Antibody variants against a SWIM-type domain-containing protein

A glutamate in an acidic, proline-rich loop stood out in the binding site of the target, a SWIM-type domain-containing protein from Micromonosporaceae. Two heavy-chain loops of the starting antibody Fv converged on it. All structures and binding effects described here were computed, not measured.

Target sequence: MRLSFDPEEPPEDPPAECVSPTVWRLSYRLHRSHQLAVADRCTCGDPFPCSSRRLVERGFLAALGVNTEVGRPGDLLDRLTQEER

Starting Fv: VH: EVQLQESGPSLVKPSQTLSLTCSVTGDSIGSDYLSWIRKFPGNKLEYMGYILGKEFTYYHPSLKSRISITRDTSKNQYYLQLNSVTTEDTATYYCARAQLLYWGQGTSVTVSS VL: DIVLTQSPATLSVTPGDSVSLSCRASQSVSNKLHWYQQKSHESPRLLIKYASQSLSGIPSRFSGSGSGTDFTLSINSVETEDFGMYFCQQSKQLPRTFGGGTKLEIK

Computed backbone of the complex, before any changes:
């Protein structure tokens, strides 16, 4: 399976292969709000990379139709929505 | 603390397949992506490609017919396979992650008869 | 592919000098240009991300500037530990590409 984007520079709009645009857009917004800041910290204040960045990676994979968790996919969407707040 | 370490043969004959391993410690690789980069003699760096998750890959167009990047989550390892090597594939090979912030030490590979 | 051209290829200086290293892109990379240092027998070390964002543990004498096609890495008062290779790298477009490097060496 080929990708047309860089995971560290994701497009805001879901790519053509995306099966869940909602999960993609939530993951993108979380990605943008959790970036490397000064002093090796994430913009959220946690050490970089923070736990939200791991959630972002799972979110992009899930939006592309990849099952990335042993748990239930709905839990990922709930967590992404919660972190967006 | 996440650490990366490349391993594999230091000498490979032309036309053979180069196989390298990137071992990750300090974190699970289940949702991570990983890049392979190589440095040729003369200090030229080339981005070879990445793997995201189990099966999502990007390969440099010049390598697409010969390269394979894979992983094994049970061993916490990523793999690079480069088929049909020539002397022009002689380089130091690195794995890297987190926006190329974290790099392995590199492994030197010579392709020679 | 986006070609990154670094100049000069070699820069010979005395410790204490201030220097600027140039990186020019064949097309705009916006701010998606990053700088690495690589000393002999070491892996590349990220110094500056997104043209001007400094990383933790990087001495304040290193700074980056520019956008679009023209970028500069500045080192104020070079120290002996700074000698080595410097590479720019763009992440605007796949494949990610690196410049040819500038060797910073003692005069």
């Amino acid at each position: 399976m080929r990708l047309s984007f860089d995971p560290e520079e994701p497009p805001e709009d879901p790519p053509a292969e995306c099966v869940s645009p909602t999960v993609w857009r939530l993951s993108y917004r979380l990605h943008r709000s959790h970036q490397l800041a000064v002093a090796d910290r994430c913009t959220c204040g946690d050490p970089f990379p923070c736990s939200s960045r791991r959630l972002v990676e799972r979110g992009f994979l899930a939006a592309l139709g990849v099952n990335t968790e042993v748990g239930r996919p709905g839990d990922l969407l709930d967590r992404l929505t919660q972190e967006e707040r | 603390e996440v650490q990366l370490q490349e391993s594999g043969p230091s000498l490979v004959k032309p036309s053979q397949t180069l196989s390298l391993t990137c071992s990750v410690t300090g974190d699970s690789i289940g949702s991570d992506y990983l890049s392979w980069i190589r440095k040729f003699p003369g200090n030229k760096l080339e981005y070879m490609g990445y793997i995201l998750g189990k099966e999502f890959t990007y390969y440099h167009p010049s390598l697409k017919s010969r390269i394979s990047i894979t992983r094994d989550t049970s061993k916490n390892q990523y793999y690079l396979q480069l088929n049909s090597v020539t002397t022009e594939d002689t380089a130091t090979y690195y794995c890297a992650r987190a926006q190329l912030l974290y790099w392995g030490q590199g492994t030197s590979v010579t392709v020679s008869s | 592919d986006i070609v990154l051209t670094q100049s000069p290829a070699t820069l010979s200086v005395t410790p204490g000098d201030s220097v600027s290293l140039s990186c020019r892109a064949s097309q705009s990379v916006s701010n998606k240009l990053h700088w690495y240092q690589q000393k002999s027998h070491e892996s590349p070390r990220l110094l500056i991300k997104y043209a001007s964002q400094s990383l933790s543990g990087i001495p304040s004498r290193f700074s980056g500037s520019g956008s679009g096609t023209d970028f500069t890495l500045s080192i104020n008062s070079v120290e002996t530990e700074d000698f080595g290779m410097y590479f720019c790298q763009q992440s605007k477009q796949l494949p990610r590409t690196f410049g040819g490097g500038t060797k910073l060496e003692i005069k």

HC and LC mark the antibody's heavy and light chains, each numbered sequentially; unmarked residues belong to the target. Each variant was compared with the parent sequence, the best design up to that point.

HC D27->Q + LC L94->V replaced a salt-bridge partner of R54 and a leucine lying against F5 and D6. Predicted binding got worse. No reliable pose emerged, and the two effects could not be separated.

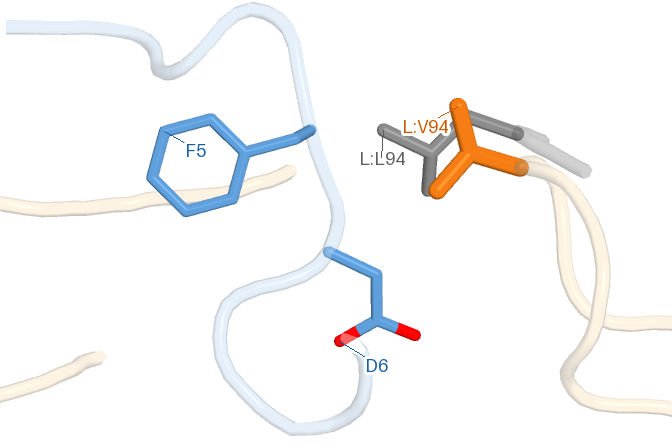
LC L94->V near target F5 and D6, with the old side chain gray, the new one orange and target residues blue. The close-ups each come from a single predicted structure, whose polar contacts are dashed; the text goes by what most predictions agree on, which may be fewer bonds.

HC D27->G removed the same R54 partner on its own. This variant was predicted to perform worse than the parent. Its pose was also uncertain, but glycine, like glutamine, lacks the negative charge that probably helped anchor CDR-H1.

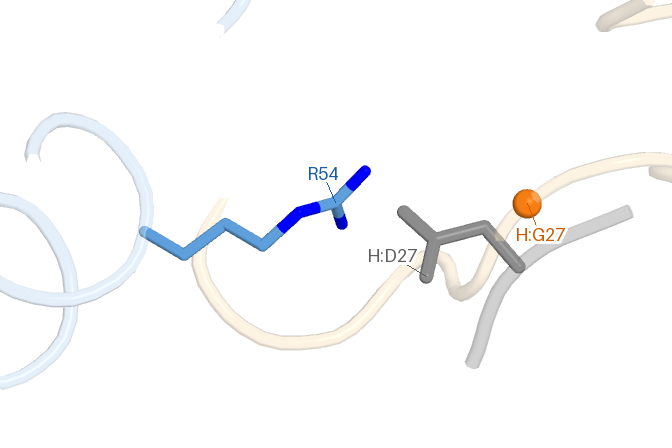
HC D27->G overlaid on the earlier pose, near target R54.

HC F56->V + HC L100->M changed a CDR-H2 ring contacting M1, L3, L61 and V66, and a leucine with no stable contact. The pair seemed to help predicted binding and was carried forward. Valine kept all but the M1 contact, methionine grazed E8, and salt bridges joined HC K54 to E69 and LC K49 to E8. Less bulk may have let the Fv settle differently, though neither substitution was isolated.

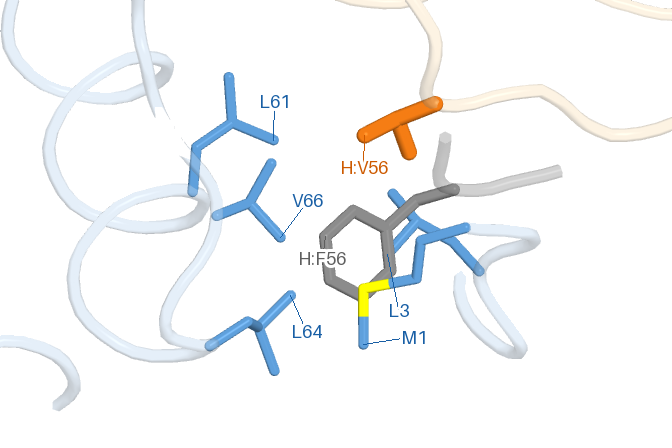
HC F56->V among target M1, L3, L61, L64 and V66.

HC Y59->Q replaced a tyrosine resting on R2. The modelled interface was about as good as the parent's, which was retained. Glutamine hydrogen-bonded to R2, apparently an even trade for the packing.

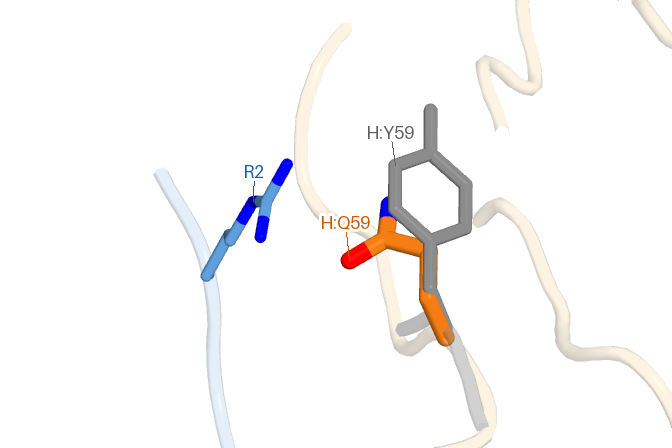
HC Y59->Q beside target R2.

LC Q53->L + LC S91->R altered a marginal contact with L36 and a hydrogen bond to E9. Predicted affinity stayed level, and neither was kept. Leucine packed against A37 and V38, and arginine paired with E8, but the HC K54 and LC K49 salt bridges disappeared, perhaps cancelling the gains.

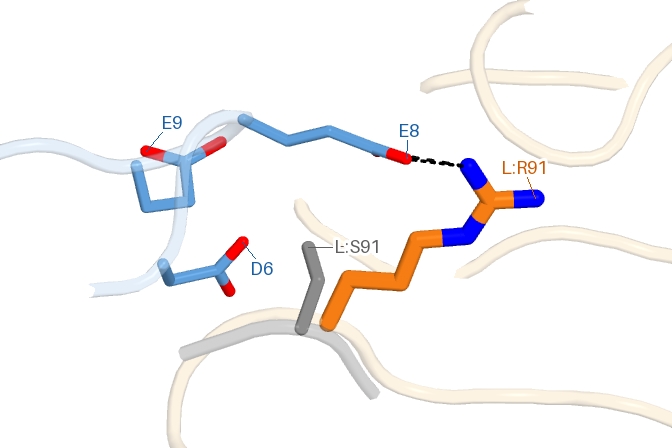
LC S91->R near target D6, E8 and E9.

HC A98->M + HC Q99->H changed CDR-H3, where alanine touched F48 and P49 and glutamine touched E8 and F48. The result was poorer predicted binding. Histidine added a hydrogen bond to E8, but methionine touched only P49, and HC Y102 lost its bond to the F48 backbone. The larger residues may have displaced the loop.

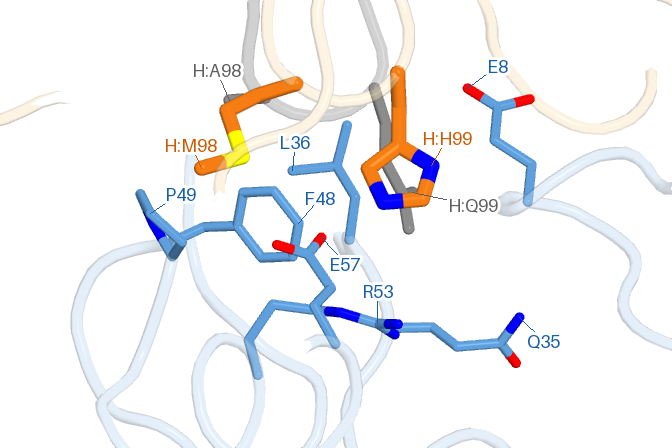
HC A98->M + HC Q99->H near target E8, F48 and P49.

HC E55->A + HC Y102->E + LC K49->R + LC S56->P involved backbone bonds to M1 and F48, the LC K49 contacts with E8 and L36, and packing on D40, respectively. Computed binding declined. Without a trustworthy pose, no single cause could be assigned.

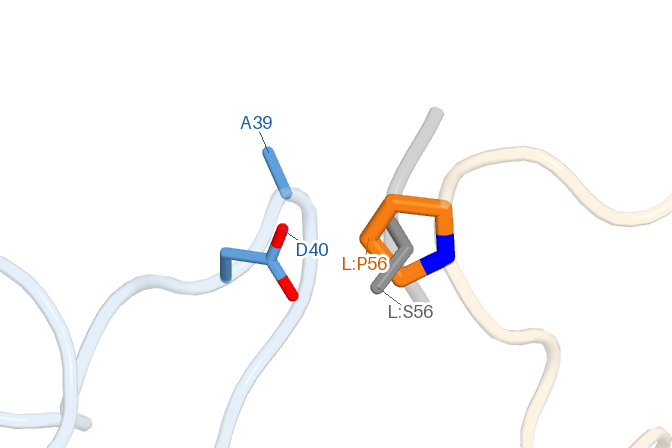
LC S56->P near target A39 and D40.

HC R97->K replaced an arginine close to the like-charged R54. The variant was predicted to fall short of the parent. Lysine made no stable contact, and HC S31 shifted from R58 to R54. These contacts did not explain the loss.

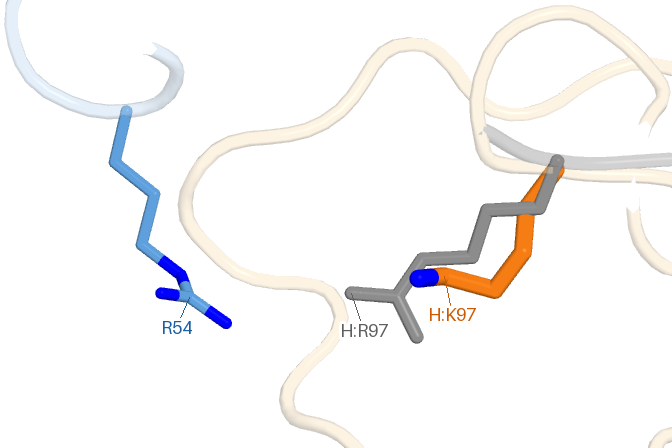
HC R97->K near target R54.

HC L52->W enlarged a CDR-H2 residue that touched E57 and L61. This appeared to help predicted binding, and the variant became the parent. Tryptophan reached L3, F5, P7, F60, L61 and L64, spanning the N-terminal segment and a helix. Covering this hydrophobic patch probably outweighed the hydrogen bonds lost by HC Y33 and HC Y50.

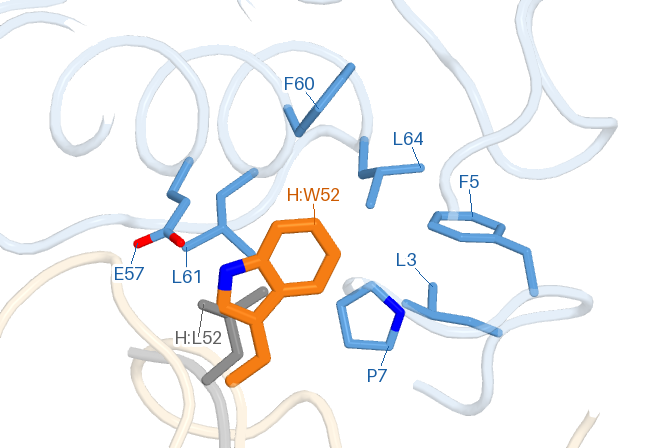
HC L52->W among target L3, F5, P7, E57, F60, L61 and L64.

HC Y50->S + LC S54->L replaced a ring on P7 and a serine whose backbone bonded to that of A39. The modelled interface was likely worse than the parent's. The new serine made no lasting contact, and leucine only brushed V38 and A39, so either loss could have mattered.

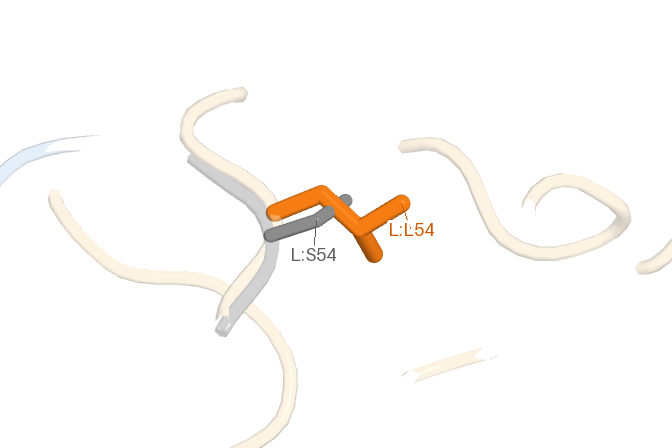
LC S54->L, with no target residue near enough to be drawn.

LC S56->T added a methyl group to a residue that touched A39 and D40 and bonded to D40 through its backbone. Predicted affinity matched that of the parent, which was retained. Threonine kept only the D40 packing, suggesting some tolerance here.

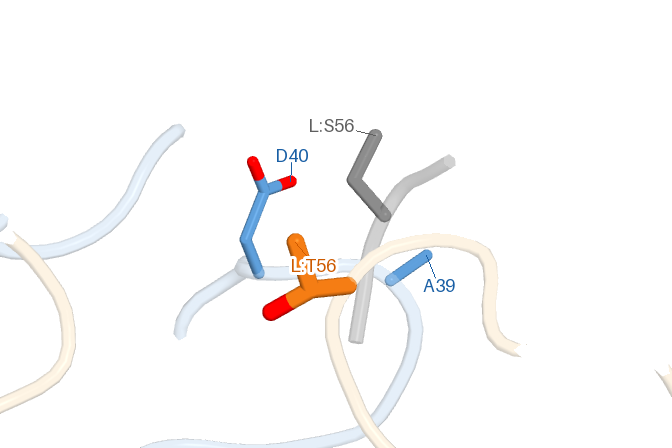
LC S56->T beside target A39 and D40.

HC V56->A trimmed a side chain contacting M1, L3 and V66. The outcome was improved predicted binding, and alanine was adopted. It still touched L3 and V66, while HC Y33 regained E8 and HC Y50 reached L3. A small residue plausibly left neighboring rings room to seat.

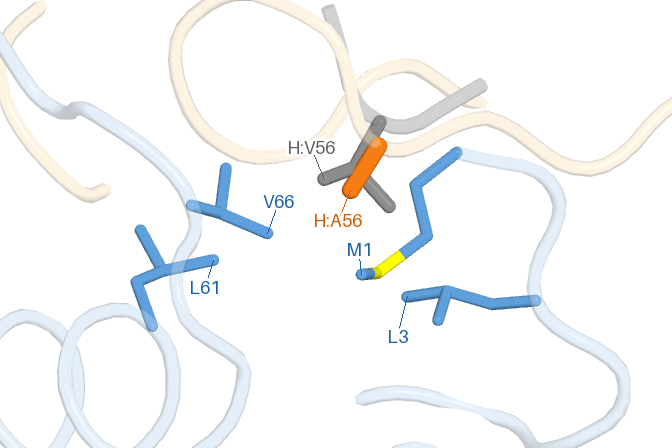
HC V56->A near target M1, L3, L61 and V66.

HC S31->G + HC D32->P + HC W52->Y + HC Q99->H changed a serine contacting R54, E57 and R58, an aspartate grazing E57, the tryptophan on the hydrophobic patch, and a glutamine on E8, L36 and F48. Predicted binding weakened. Tyrosine bonded to the E57 backbone but missed F5, glycine hardly reached E57, and the HC D27 salt bridge vanished. Any of these could have contributed.

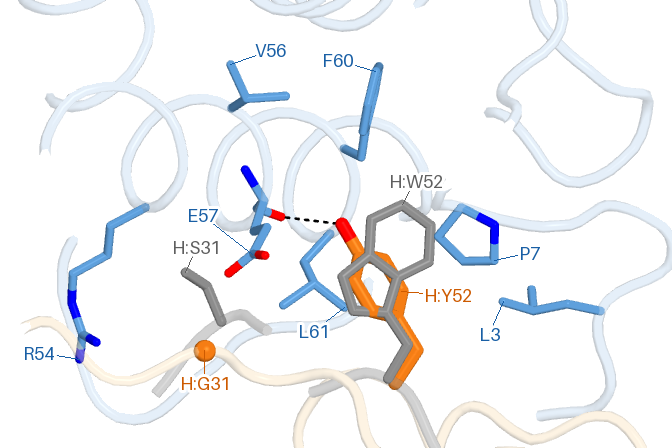
HC W52->Y + HC S31->G near target L3, P7, R54, E57, F60 and L61.

HC Y33->F + HC Y50->W + LC S56->D + LC L94->D altered tyrosines bonded to E8 and the F5 backbone, the serine at D40, and the leucine on F5 and D6. The variant was predicted to perform far worse than the parent. No dependable pose was found. Removing hydroxyls and adding carboxylates near D40 and D6 were both plausible causes.

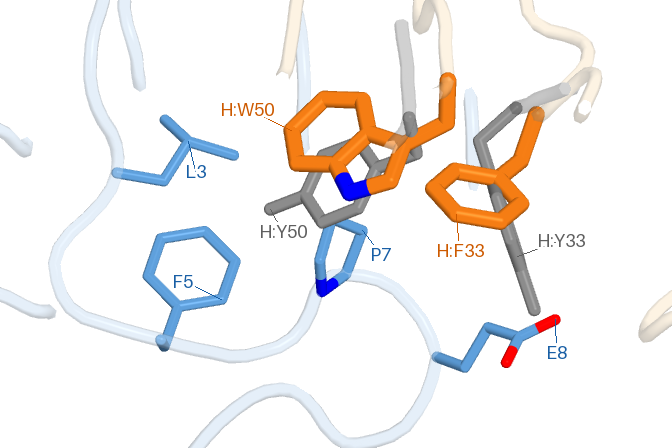
HC Y33->F + HC Y50->W near target L3, F5, P7 and E8.

HC I29->F changed a CDR-H1 residue without a stable target contact. It seemed to hurt predicted binding. Phenylalanine only skimmed R54, and although HC S31 and HC D32 bonded to E57, the bonds from HC D27 and HC S31 to R54 were lost. In this background, the ring may have shifted the loop without finding compensating packing.

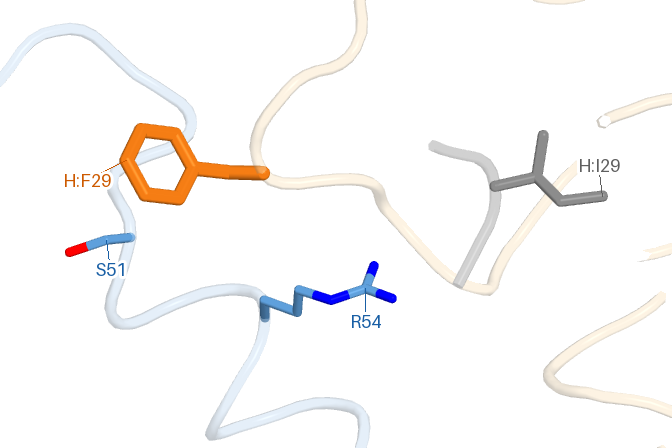
HC I29->F near target S51 and R54, with the old binder overlaid on the new pose.

LC S56->T was tested on the HC A56 parent, where the serine again contacted A39 and D40. The computed interface was likely no better or worse, and the parent stood. Threonine packed on both residues and bonded to their backbones, apparently doing much the same job as serine.

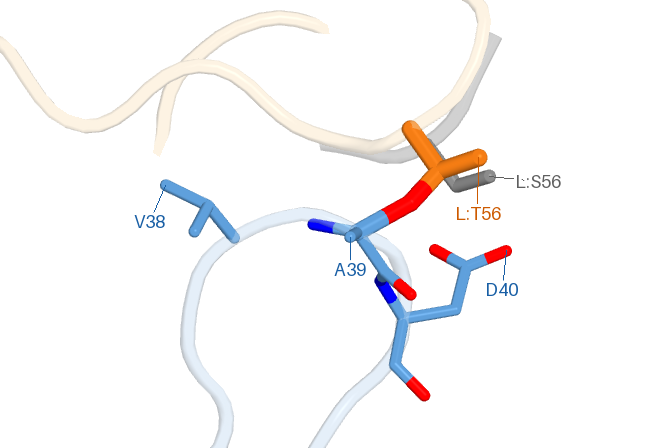
LC S56->T beside target V38, A39 and D40.

HC D32->I replaced an aspartate in slight contact with the like-charged E57. The model indicated a loss in affinity. Isoleucine packed on E57 and L61, but HC D27 and HC S31 lost their bonds to R54, which may have cost more than the packing returned.

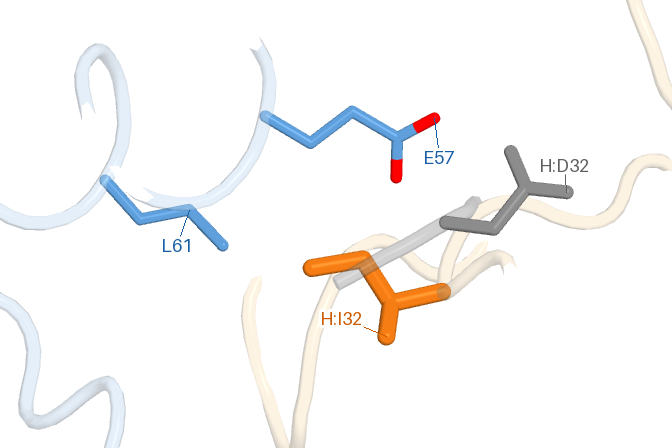
HC D32->I beside target E57 and L61.

HC I29->F + HC L101->R + LC Y50->L + LC S56->T changed the non-contacting isoleucine, a leucine on D40, a tyrosine bonded to E9, and the serine at A39 and D40. Predicted binding improved, and all were kept. Arginine formed a salt bridge with D40, threonine hydrogen-bonded to it, phenylalanine now packed on P49, and leucine grazed L36. Charge pairing at D40 was an attractive explanation but was not isolated; alone, HC I29->F had been unfavorable and LC S56->T neutral.

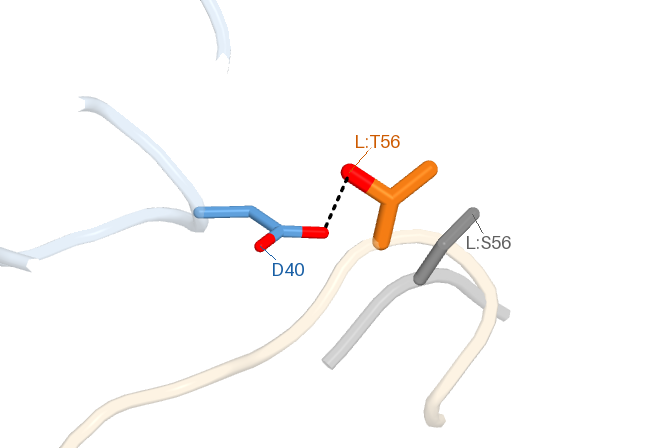
LC S56->T beside target D40, with the old binder overlaid on the new pose.

This variant was the best overall, with a confidently modelled interface and far better predicted binding than the starting Fv. It carried HC I29->F + HC L52->W + HC F56->A + HC L100->M + HC L101->R + LC Y50->L + LC S56->T.

Final Fv: VH: EVQLQESGPSLVKPSQTLSLTCSVTGDSFGSDYLSWIRKFPGNKLEYMGYIWGKEATYYHPSLKSRISITRDTSKNQYYLQLNSVTTEDTATYYCARAQMRYWGQGTSVTVSS VL: DIVLTQSPATLSVTPGDSVSLSCRASQSVSNKLHWYQQKSHESPRLLIKLASQSLTGIPSRFSGSGSGTDFTLSINSVETEDFGMYFCQQSKQLPRTFGGGTKLEIK

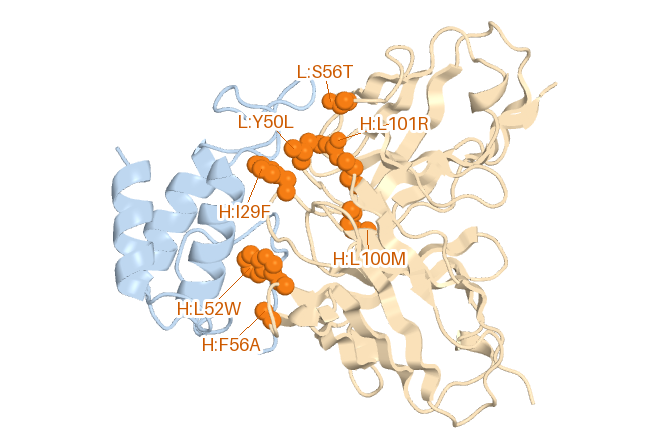
The final complex, with the target pale blue, the binder pale orange and side chains differing from the start as orange spheres.

The predictions most clearly favored tryptophan at HC 52, covering L3, F5, P7, F60 and L61, with a small residue at HC 56 against L3 and V66. The acidic loop was met by HC Y33 at E8 and by the positive charges of LC K32, LC K49 and LC R96 at D6, E8 and E9. Less directly, the models supported keeping HC Y50 on P7 and LC L94 on F5, and meeting D40 with arginine at HC 101 and serine or threonine at LC 56.

The predictions disfavored lysine at HC 97, isoleucine at HC 32 and glycine at HC 27, although the HC D27 salt bridge was not among the final contacts. Histidine at HC 99 and added aspartates facing acidic residues appeared only in unfavorable combinations and warranted caution. Above all, the models discouraged gaining a local contact at the expense of neighboring ones.